# Reading an antibody interface on a DUF551 protein

The binder covers a stretch of strands and neighbouring loops on its target, a DUF551 domain-containing protein, where aromatic and aliphatic side chains lie among polar and charged ones. The binder is an antibody Fv. Every structure here is computed, and every verdict on binding comes from prediction rather than measurement.

Target sequence: MSEWISLKKERPGDEHDGRYLIIYTWSSARLNFIVEADIWLGSQFEFWGDKVSHWMLLPEPPDA

Starting design: VH: QVQLVQSGAEVKKPGSSVKVSCKASGGYYLIPVISWVRQAPGQGLEYLGWISMLNGETKYNEKFKGRVTITADKSTSTAYMELSSLRSEDTAVYYCARSLLWHDGRLSSLYWGQGTMVTVSS VL: DVVMTQSPLSLPVTLGQPASISCRSSQSLLDDDGGTVLYWFQQRPGQSPRRLIYKVSNRYSGVPDRFSGSGSGTDFTLKISRVEAEDVGVYYCMQGLQGPLTFGQGTKLEIK

Modelled complex:
Amino acid sequence: MSEWISLKKERPGDEHDGRYLIIYTWSSARLNFIVEADIWLGSQFEFWGDKVSHWMLLPEPPDA
Amino acid sequence: QVQLVQSGAEVKKPGSSVKVSCKASGGYYLIPVISWVRQAPGQGLEYLGWISMLNGETKYNEKFKGRVTITADKSTSTAYMELSSLRSEDTAVYYCARSLLWHDGRLSSLYWGQGTMVTVSS
Amino acid sequence: DVVMTQSPLSLPVTLGQPASISCRSSQSLLDDDGGTVLYWFQQRPGQSPRRLIYKVSNRYSGVPDRFSGSGSGTDFTLKISRVEAEDVGVYYCMQGLQGPLTFGQGTKLEIK
Repeated sequence: MSEWISLKKERPGDEHDGRYLIIYTWSSARLNFIVEADIWLGSQFEFWGDKVSHWMLLPEPPDA
Repeated sequence: QVQLVQSGAEVKKPGSSVKVSCKASGGYYLIPVISWVRQAPGQGLEYLGWISMLNGETKYNEKFKGRVTITADKSTSTAYMELSSLRSEDTAVYYCARSLLWHDGRLSSLYWGQGTMVTVSS
Repeated sequence: DVVMTQSPLSLPVTLGQPASISCRSSQSLLDDDGGTVLYWFQQRPGQSPRRLIYKVSNRYSGVPDRFSGSGSGTDFTLKISRVEAEDVGVYYCMQGLQGPLTFGQGTKLEIK
């Protein structure tokens, strides 16, 4: 099963470049931590950038 | 990798309708927003509207309200754009493009489909 | 709607010389979470637009480092340090702050 991976411990590998991952990130607009999807660009996430603390792989789709 | 594949070119007469499809593949368990943008020959990009593949919510460019209908079939991950009452100035390449939309209206950058040429002529 | 205004609309450039394209928005593009949500696209002749720059100054993978973006608030610039033949095409800025998405008019870059 997927677990949260700390960006401080392990960054997404090159195989994830240009792909969506599940992220755990701080939202200033919501004043809370949230779970989102974002695109890994090899050095950072496209929208959330350095606000992301953890990531995980997309889960398998239902009935897969 | 996500791919967007659009239906083929269309030739239409003035006053008719056209429906262009856009199938998303390679990322179906993410619920993207599909935006529709057109480009007349030699002209810039013109936004038509978008649809959420999650809940079917749409938002249209006011310029086209009443003539554009955007729909989706979630089971096939396919979005459709229908433009009615066609005029010669509707001749353009119609693109679909994928992004993520959060409920607060923010969008990620666009991944573009290959485009569908629609020609409106007598 | 957020209005995006580009200048110039036509930009003839000698090979190897720099090029500069301006984009102005009718309001700030700063987002509380995502920074300044300003994108640049390149559309080569006969092709779909391709992603060039995200959030003002960040190049997508595969974009040569001769492309750079800058700006803040409502004024943004795309620069090409040395124009090459493959850079011919139309460049668009786009705001992603709020719907509807809006684009600049495009700047057509041509080789003199």

H: and L: mark the binder's heavy and light chains, and residues without a prefix belong to the target. Numbering runs sequentially along each chain, not by an antibody scheme. Each mutant is made from, and compared with, the reference: the best design so far, initially the starting one.

## W to L at position H:102

Problem: H:W102, in CDR-H3, rests against F47. Does predicted binding go down with leucine here?

Solution: No, it goes up, and this mutant becomes the reference. Leucine still meets F47 and H:H103 now packs against R30, although the light chain's bonds to K51 and the packing of H:R98 on Y20 disappear. The smaller side chain may let the loop settle more comfortably.

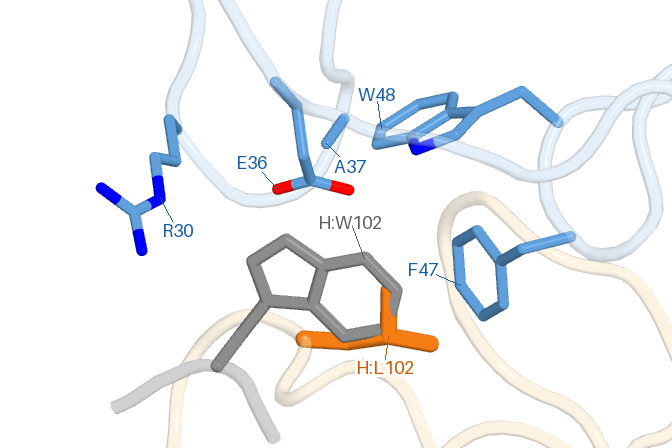
W to L at position H:102, with the old side chain gray, the new one orange, and target residues including R30 and F47 blue. Dashes in these pictures mark polar contacts in a single prediction; some don't hold up in repeat predictions, and the text doesn't count them.

## D to Y at position L:33

Problem: L:D33, in CDR-L1, hydrogen-bonds to S27 and the backbone of S28 and A29, and touches F47 and W48. Is any binding penalty predicted for tyrosine?

Solution: Yes, a large one. The mutant cannot be placed reliably on the target. A bulky ring probably cannot reproduce the hydrogen bonds that a short carboxylate makes with this loop.

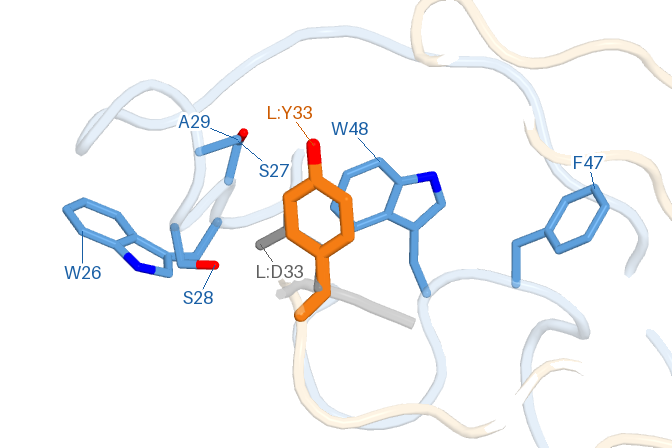
D to Y at position L:33, beside S27, S28 and A29.

## Y to E at position H:29 and D to I at position L:31

Problem: H:Y29 grazes R19 and L58, while L:D31 lies against F47. Is this mutant expected to bind less or more avidly than the reference?

Solution: Less avidly. Isoleucine keeps the F47 contact, but glutamate finds no steady partner. H:G26 gains a backbone hydrogen bond to R19, while H:R106 and L:D33 leave F47. Thinner packing around that ring may matter, though neither change can be blamed alone.

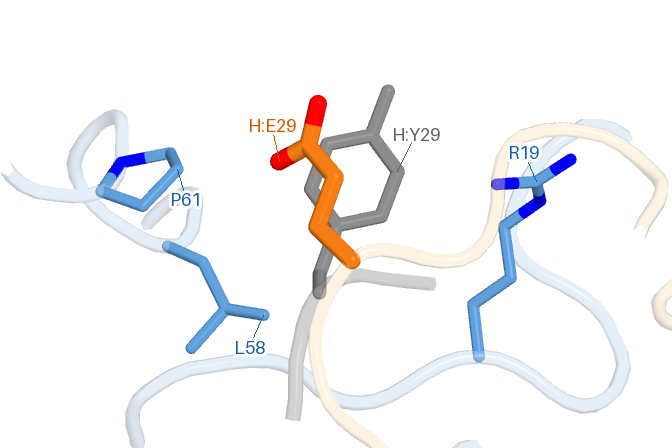
Y to E at position H:29, with R19, L58 and P61.

## G to I at position L:35

Problem: L:G35 has no lasting contact with the target. Which label fits the prediction for isoleucine: beneficial, detrimental or neutral?

Solution: Neutral, so the reference stays. Isoleucine reaches F47, W48 and K51, but L:D33 loses its packing on F47 and H:H103 its packing on R30. The gains and losses plausibly cancel.

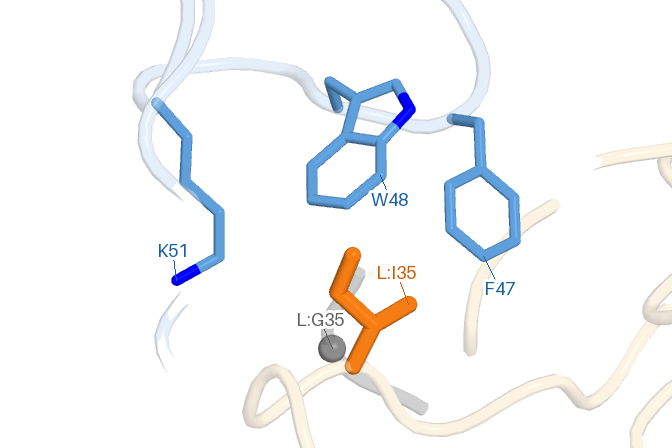
G to I at position L:35, near F47, W48 and K51.

## L to V at position H:30 and Y to K at position L:60

Problem: H:L30 touches L58, and L:Y60 lies against L41 and E46, hydrogen-bonding to the latter. Would these changes be expected to compromise the binder's hold?

Solution: Yes, the predicted hold is far weaker, and no dependable bound structure emerges. Lysine could complement E46 in charge but lacks tyrosine's flat packing surface, and valine has less reach than leucine. Either loss may contribute.

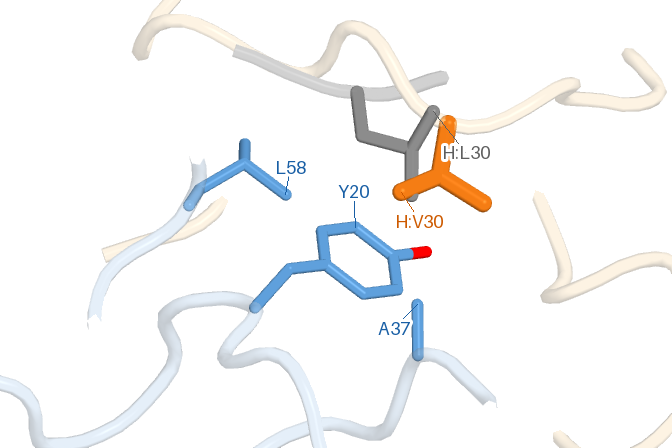
L to V at position H:30, with Y20, A37 and L58.

## D to K at position L:31 and Y to N at position L:54

Problem: L:D31 contacts F47, while the framework residue L:Y54 sits against L41, Q44 and E46 and hydrogen-bonds to Q44. Does modelled binding drop after these changes?

Solution: Yes, steeply, and the binder's placement becomes uncertain. Asparagine probably cannot fill the ring's space, but the charge reversal at L:31 could also be responsible.

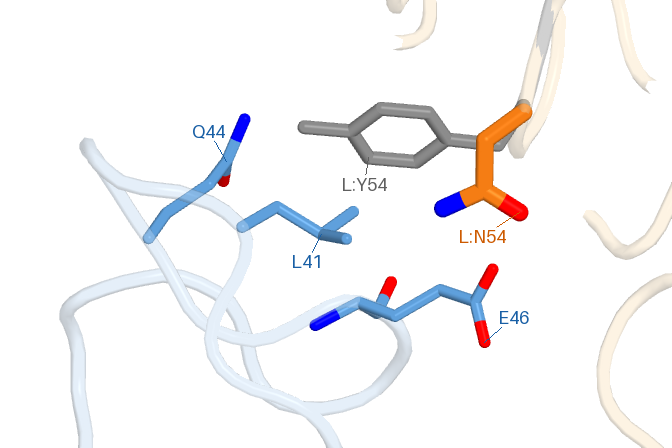
Y to N at position L:54, with the mutant laid onto the earlier design's pose beside L41, Q44 and E46.

## N to Y at position L:58

Problem: L:N58, in CDR-L2, hydrogen-bonds to Q44. Is there any computed binding penalty for tyrosine?

Solution: None, and no real bonus, so asparagine stays. Tyrosine packs against Q44 instead, and H:H103 gains a backbone hydrogen bond to E36. The new contacts seem to make up for the lost bond.

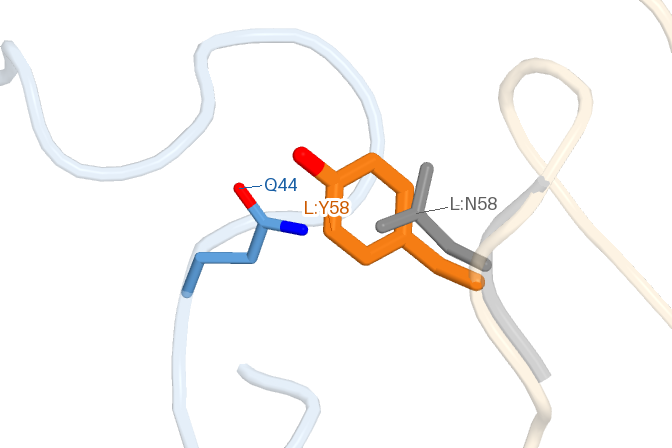
N to Y at position L:58, next to Q44.

## H to Y at position H:103 and K to L at position L:55

Problem: H:H103 leans on R30, and L:K55 hydrogen-bonds to the backbone of F47. Does the prediction have this mutant binding less or more avidly?

Solution: Less avidly, with no trustworthy pose from which to read contacts. Leucine's side chain cannot donate lysine's hydrogen bond, and tyrosine may crowd the histidine site, but their effects cannot be separated.

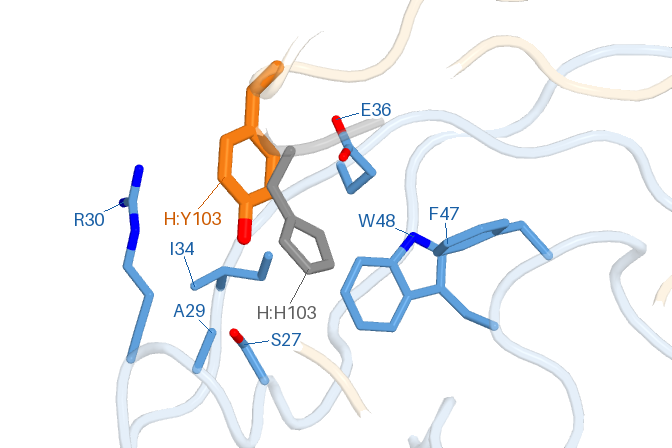
H to Y at position H:103, among R30, I34, E36 and F47.

## D to P at position L:33

Problem: L:D33 bonds to the loop from S27 to A29 and touches F47 and W48. Would proline likely compromise the modelled hold?

Solution: Yes, severely. No bound arrangement is predicted with confidence. Proline removes the carboxylate and restricts the backbone, so it probably forfeits the hydrogen bonds and may also bend CDR-L1.

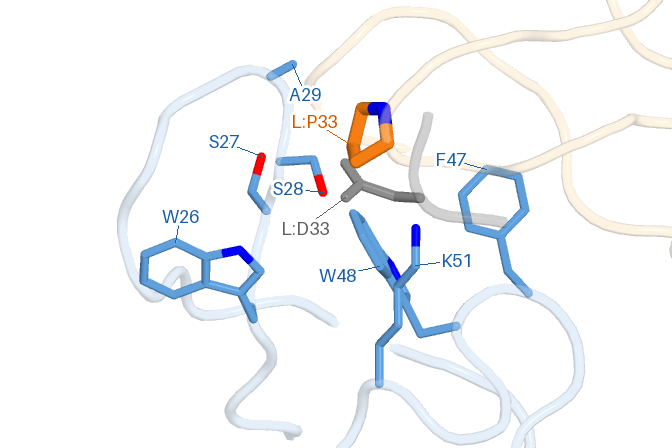
D to P at position L:33, with S27, S28, A29 and W48.

## D to E at position L:33

Problem: L:D33 holds S27 and the backbone of S28 and A29 through hydrogen bonds. Is glutamate predicted to be beneficial, detrimental or neutral?

Solution: Detrimental. Glutamate keeps the bonds to S27 and S28 and adds a salt bridge to K51, but loses A29 and F47. Since it costs less than tyrosine or proline, the acidic group probably helps, with aspartate's shorter reach fitting best.

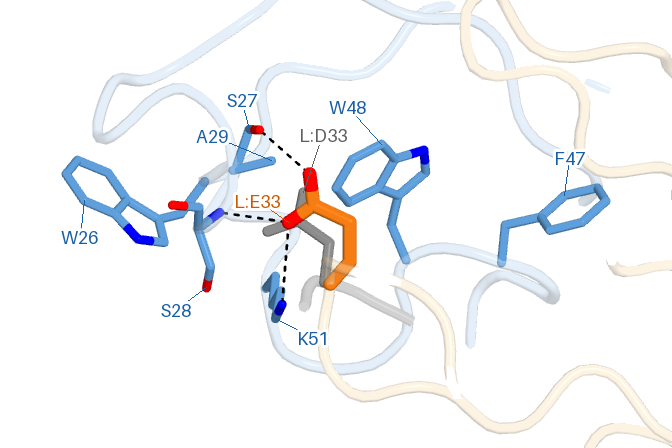
D to E at position L:33, with S27, S28, A29 and K51.

## S to Y at position H:108

Problem: H:S108, in CDR-H3, only brushes E46. Does tyrosine carry a predicted binding penalty?

Solution: No, nor a bonus, and serine stays. Tyrosine hydrogen-bonds to D38 and packs against E46 and F47, and bonds to E46 and K51 form elsewhere, while H:R106 leaves F47. The contacts do not fully explain why this richer interface fares no better.

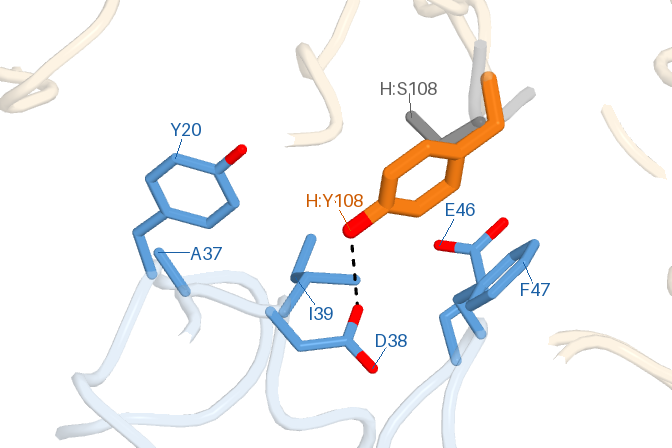
S to Y at position H:108, near D38, E46 and F47.

## P to F at position H:32

Problem: H:P32, in CDR-H1, makes no consistent target contact. Does predicted binding go down with phenylalanine?

Solution: No, it rises greatly, and this mutant becomes the reference. The new ring and its neighbour H:I31 both pack against Y20, while H:L100 reaches D38 and H:H103 reaches I34. Covering the aromatic Y20 probably helps, and removing proline may also free the loop to approach it.

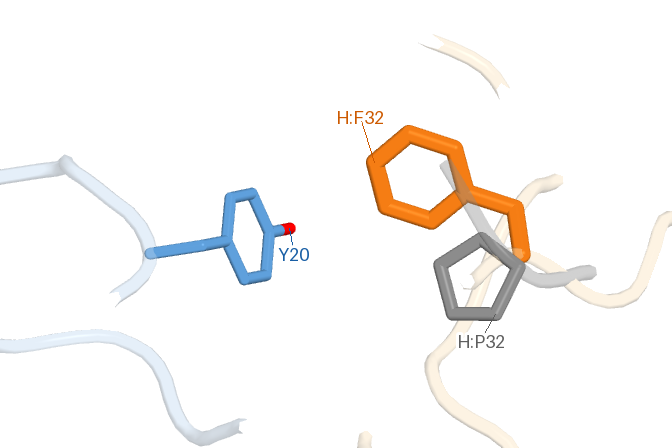
P to F at position H:32, beside Y20.

## G to I at position L:35, with H:F32 in place

Problem: L:G35 still has no steady target partner. In this setting, is the prediction for isoleucine beneficial, detrimental or neutral?

Solution: Neutral, and glycine stays. Isoleucine again meets F47, W48 and K51. Heavy-chain contacts shift around Y20 and L58, and H:H103 loses I34 and its backbone bond to E36. Added packing here again appears to be offset elsewhere.

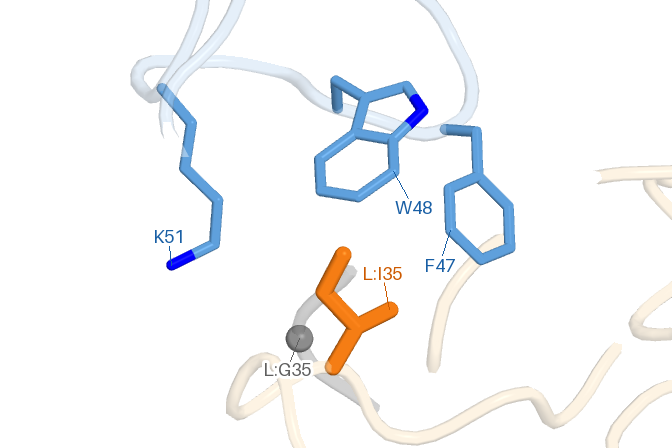
G to I at position L:35, with F47, W48 and K51.

## D to W at position H:104 and G to W at position L:34

Problem: H:D104 forms a salt bridge with R30, and L:G34 skims F47. Would tryptophans at both sites be expected to loosen the hold?

Solution: Yes, the predicted loss is large. L:W34 packs against F47 and W48, but H:W104 hardly reaches R30, and CDR-H3 gives up packing on I34, E36 and D38 while gaining some on F47. The missing salt bridge and the added bulk are both plausible causes.

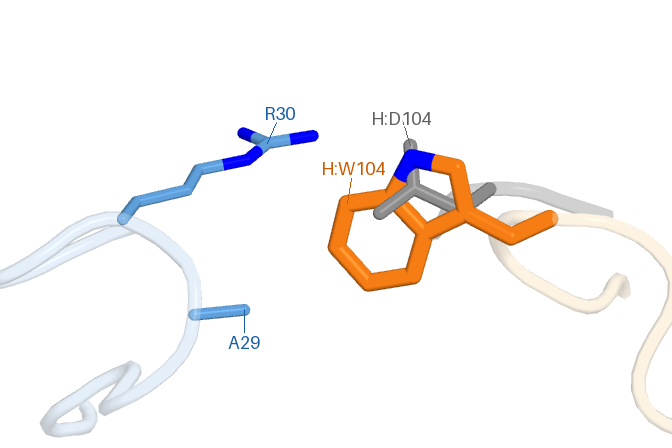
D to W at position H:104, with the old binder laid onto the new pose near A29 and R30.

## F to L at position H:32 and L to F at position H:107

Problem: H:F32 rests on Y20, while H:L107 has no stable target contact. Is this mutant computed to bind less or more avidly than the reference?

Solution: More avidly, and both changes enter the reference. Leucine keeps the Y20 contact, so an aromatic ring seems unnecessary there. H:F107 makes no steady target contact, and L:D31 and L:D33 lose F47. These contacts do not explain the gain, which cannot be assigned to either change alone.

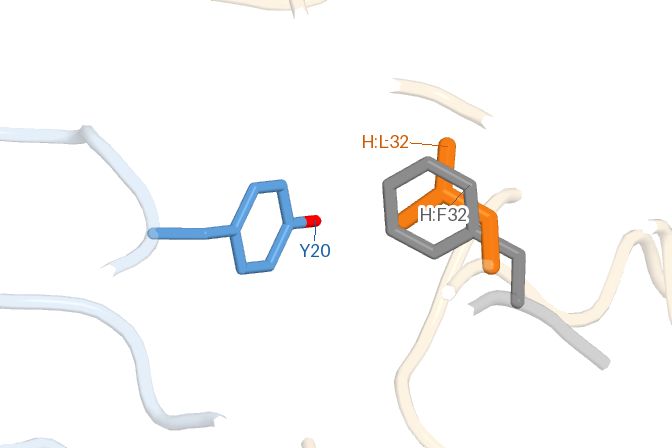
F to L at position H:32, beside Y20.

## I to W at position H:31

Problem: H:I31 packs against both Y20 and L58. Is any binding penalty expected from tryptophan?

Solution: Yes, a penalty is predicted. Tryptophan touches A37 instead of those partners, and L:Y54 loses its packing on Q44. The indole is probably too large for the space that isoleucine fills.

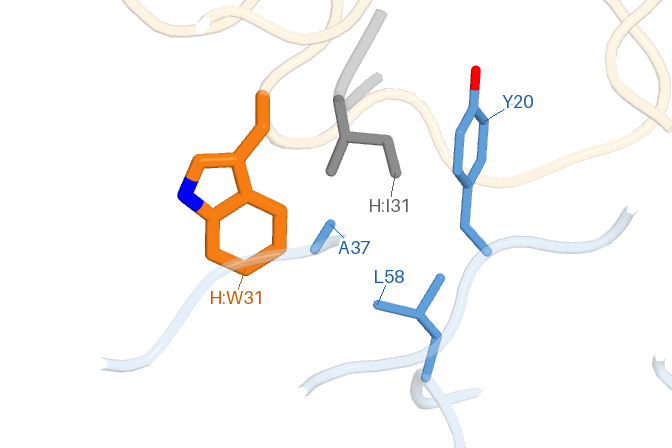
I to W at position H:31, among Y20, A37 and L58.

## D to L at position L:32

Problem: L:D32 touches A29. Is the leucine mutant predicted to bind less or more avidly?

Solution: About equally, so the reference stands. Leucine lies against S28 as well as A29. This suggests that the charge at L:32 matters little, unlike the acidic group next door.

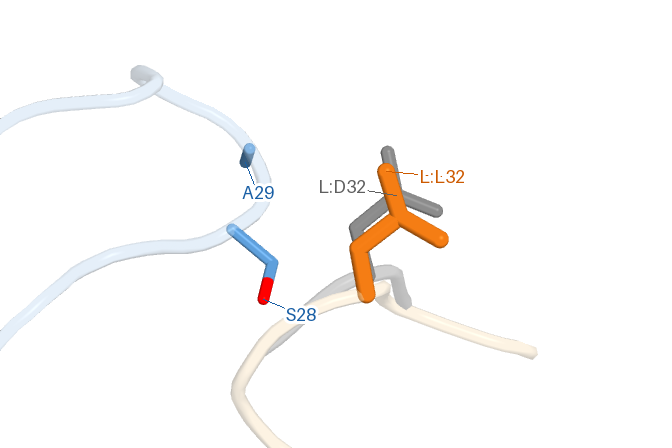
D to L at position L:32, next to S28 and A29.

## L to F at position H:102 and D to E at position L:33

Problem: H:L102 contacts E36 and F47, while L:D33 bonds to S27, S28 and A29 and touches W48. Should this mutant bind less or more avidly, going by the prediction?

Solution: Less avidly. Phenylalanine adds W48, and glutamate keeps the loop bonds and gains a salt bridge to K51, but H:H103 loses I34 and E36. The larger ring may displace that histidine, although glutamate alone is unfavorable in an earlier reference and could account for the loss.

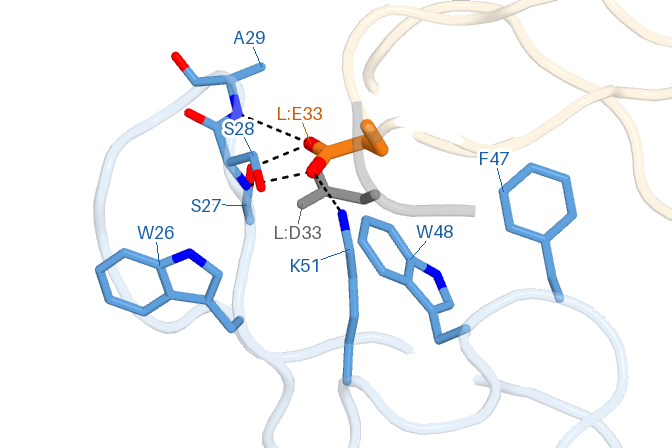
D to E at position L:33, with S27, A29, W48 and K51.

## The final design

The best design overall carries W to L at position H:102, P to L at position H:32 and L to F at position H:107. Its predicted binding is far better than the starting design's, and its interface is modelled with confidence.

Final design: VH: QVQLVQSGAEVKKPGSSVKVSCKASGGYYLILVISWVRQAPGQGLEYLGWISMLNGETKYNEKFKGRVTITADKSTSTAYMELSSLRSEDTAVYYCARSLLLHDGRFSSLYWGQGTMVTVSS VL: DVVMTQSPLSLPVTLGQPASISCRSSQSLLDDDGGTVLYWFQQRPGQSPRRLIYKVSNRYSGVPDRFSGSGSGTDFTLKISRVEAEDVGVYYCMQGLQGPLTFGQGTKLEIK

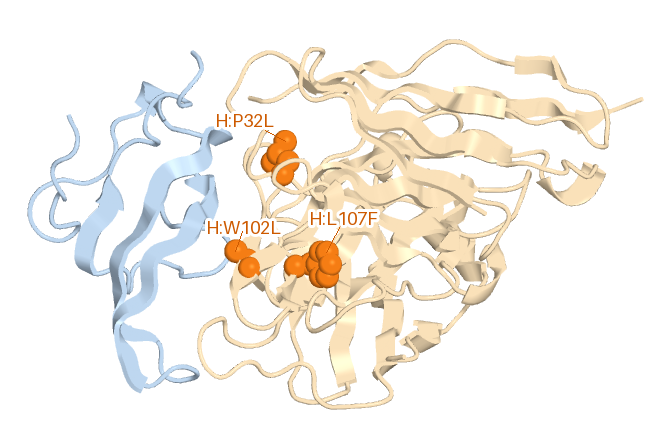
The whole final complex, with the target pale blue, the binder pale orange and the side chains that differ from the start as orange spheres.

## What this target wants from a binder

The predictions favor hydrophobic cover for Y20 and L58, with isoleucine at H:31 and leucine or phenylalanine, rather than proline, at H:32. In CDR-H3 they prefer leucine to tryptophan at H:102, against E36 and F47. The best model also has H:H103 fitted among I34, E36, F47 and W48, and H:D104 paired with R30.

On the light chain, the clearest preference is for a short acid, aspartate, at L:33, bonding to the loop from S27 to A29. The favored designs also keep tyrosines at L:54 and L:60 over L41 and E46, and lysine at L:55 for the backbone of F47. The case for those residues, as for H:H103 and H:D104, rests on paired changes.

The predictions argue against tyrosine, proline or even glutamate at L:33, against tryptophan at H:31, and against tryptophans together at H:104 and L:34. Larger side chains at L:32, L:35, L:58 and H:108 are tolerated but bring no clear predicted gain, so extra contact alone is a poor guide to a better design.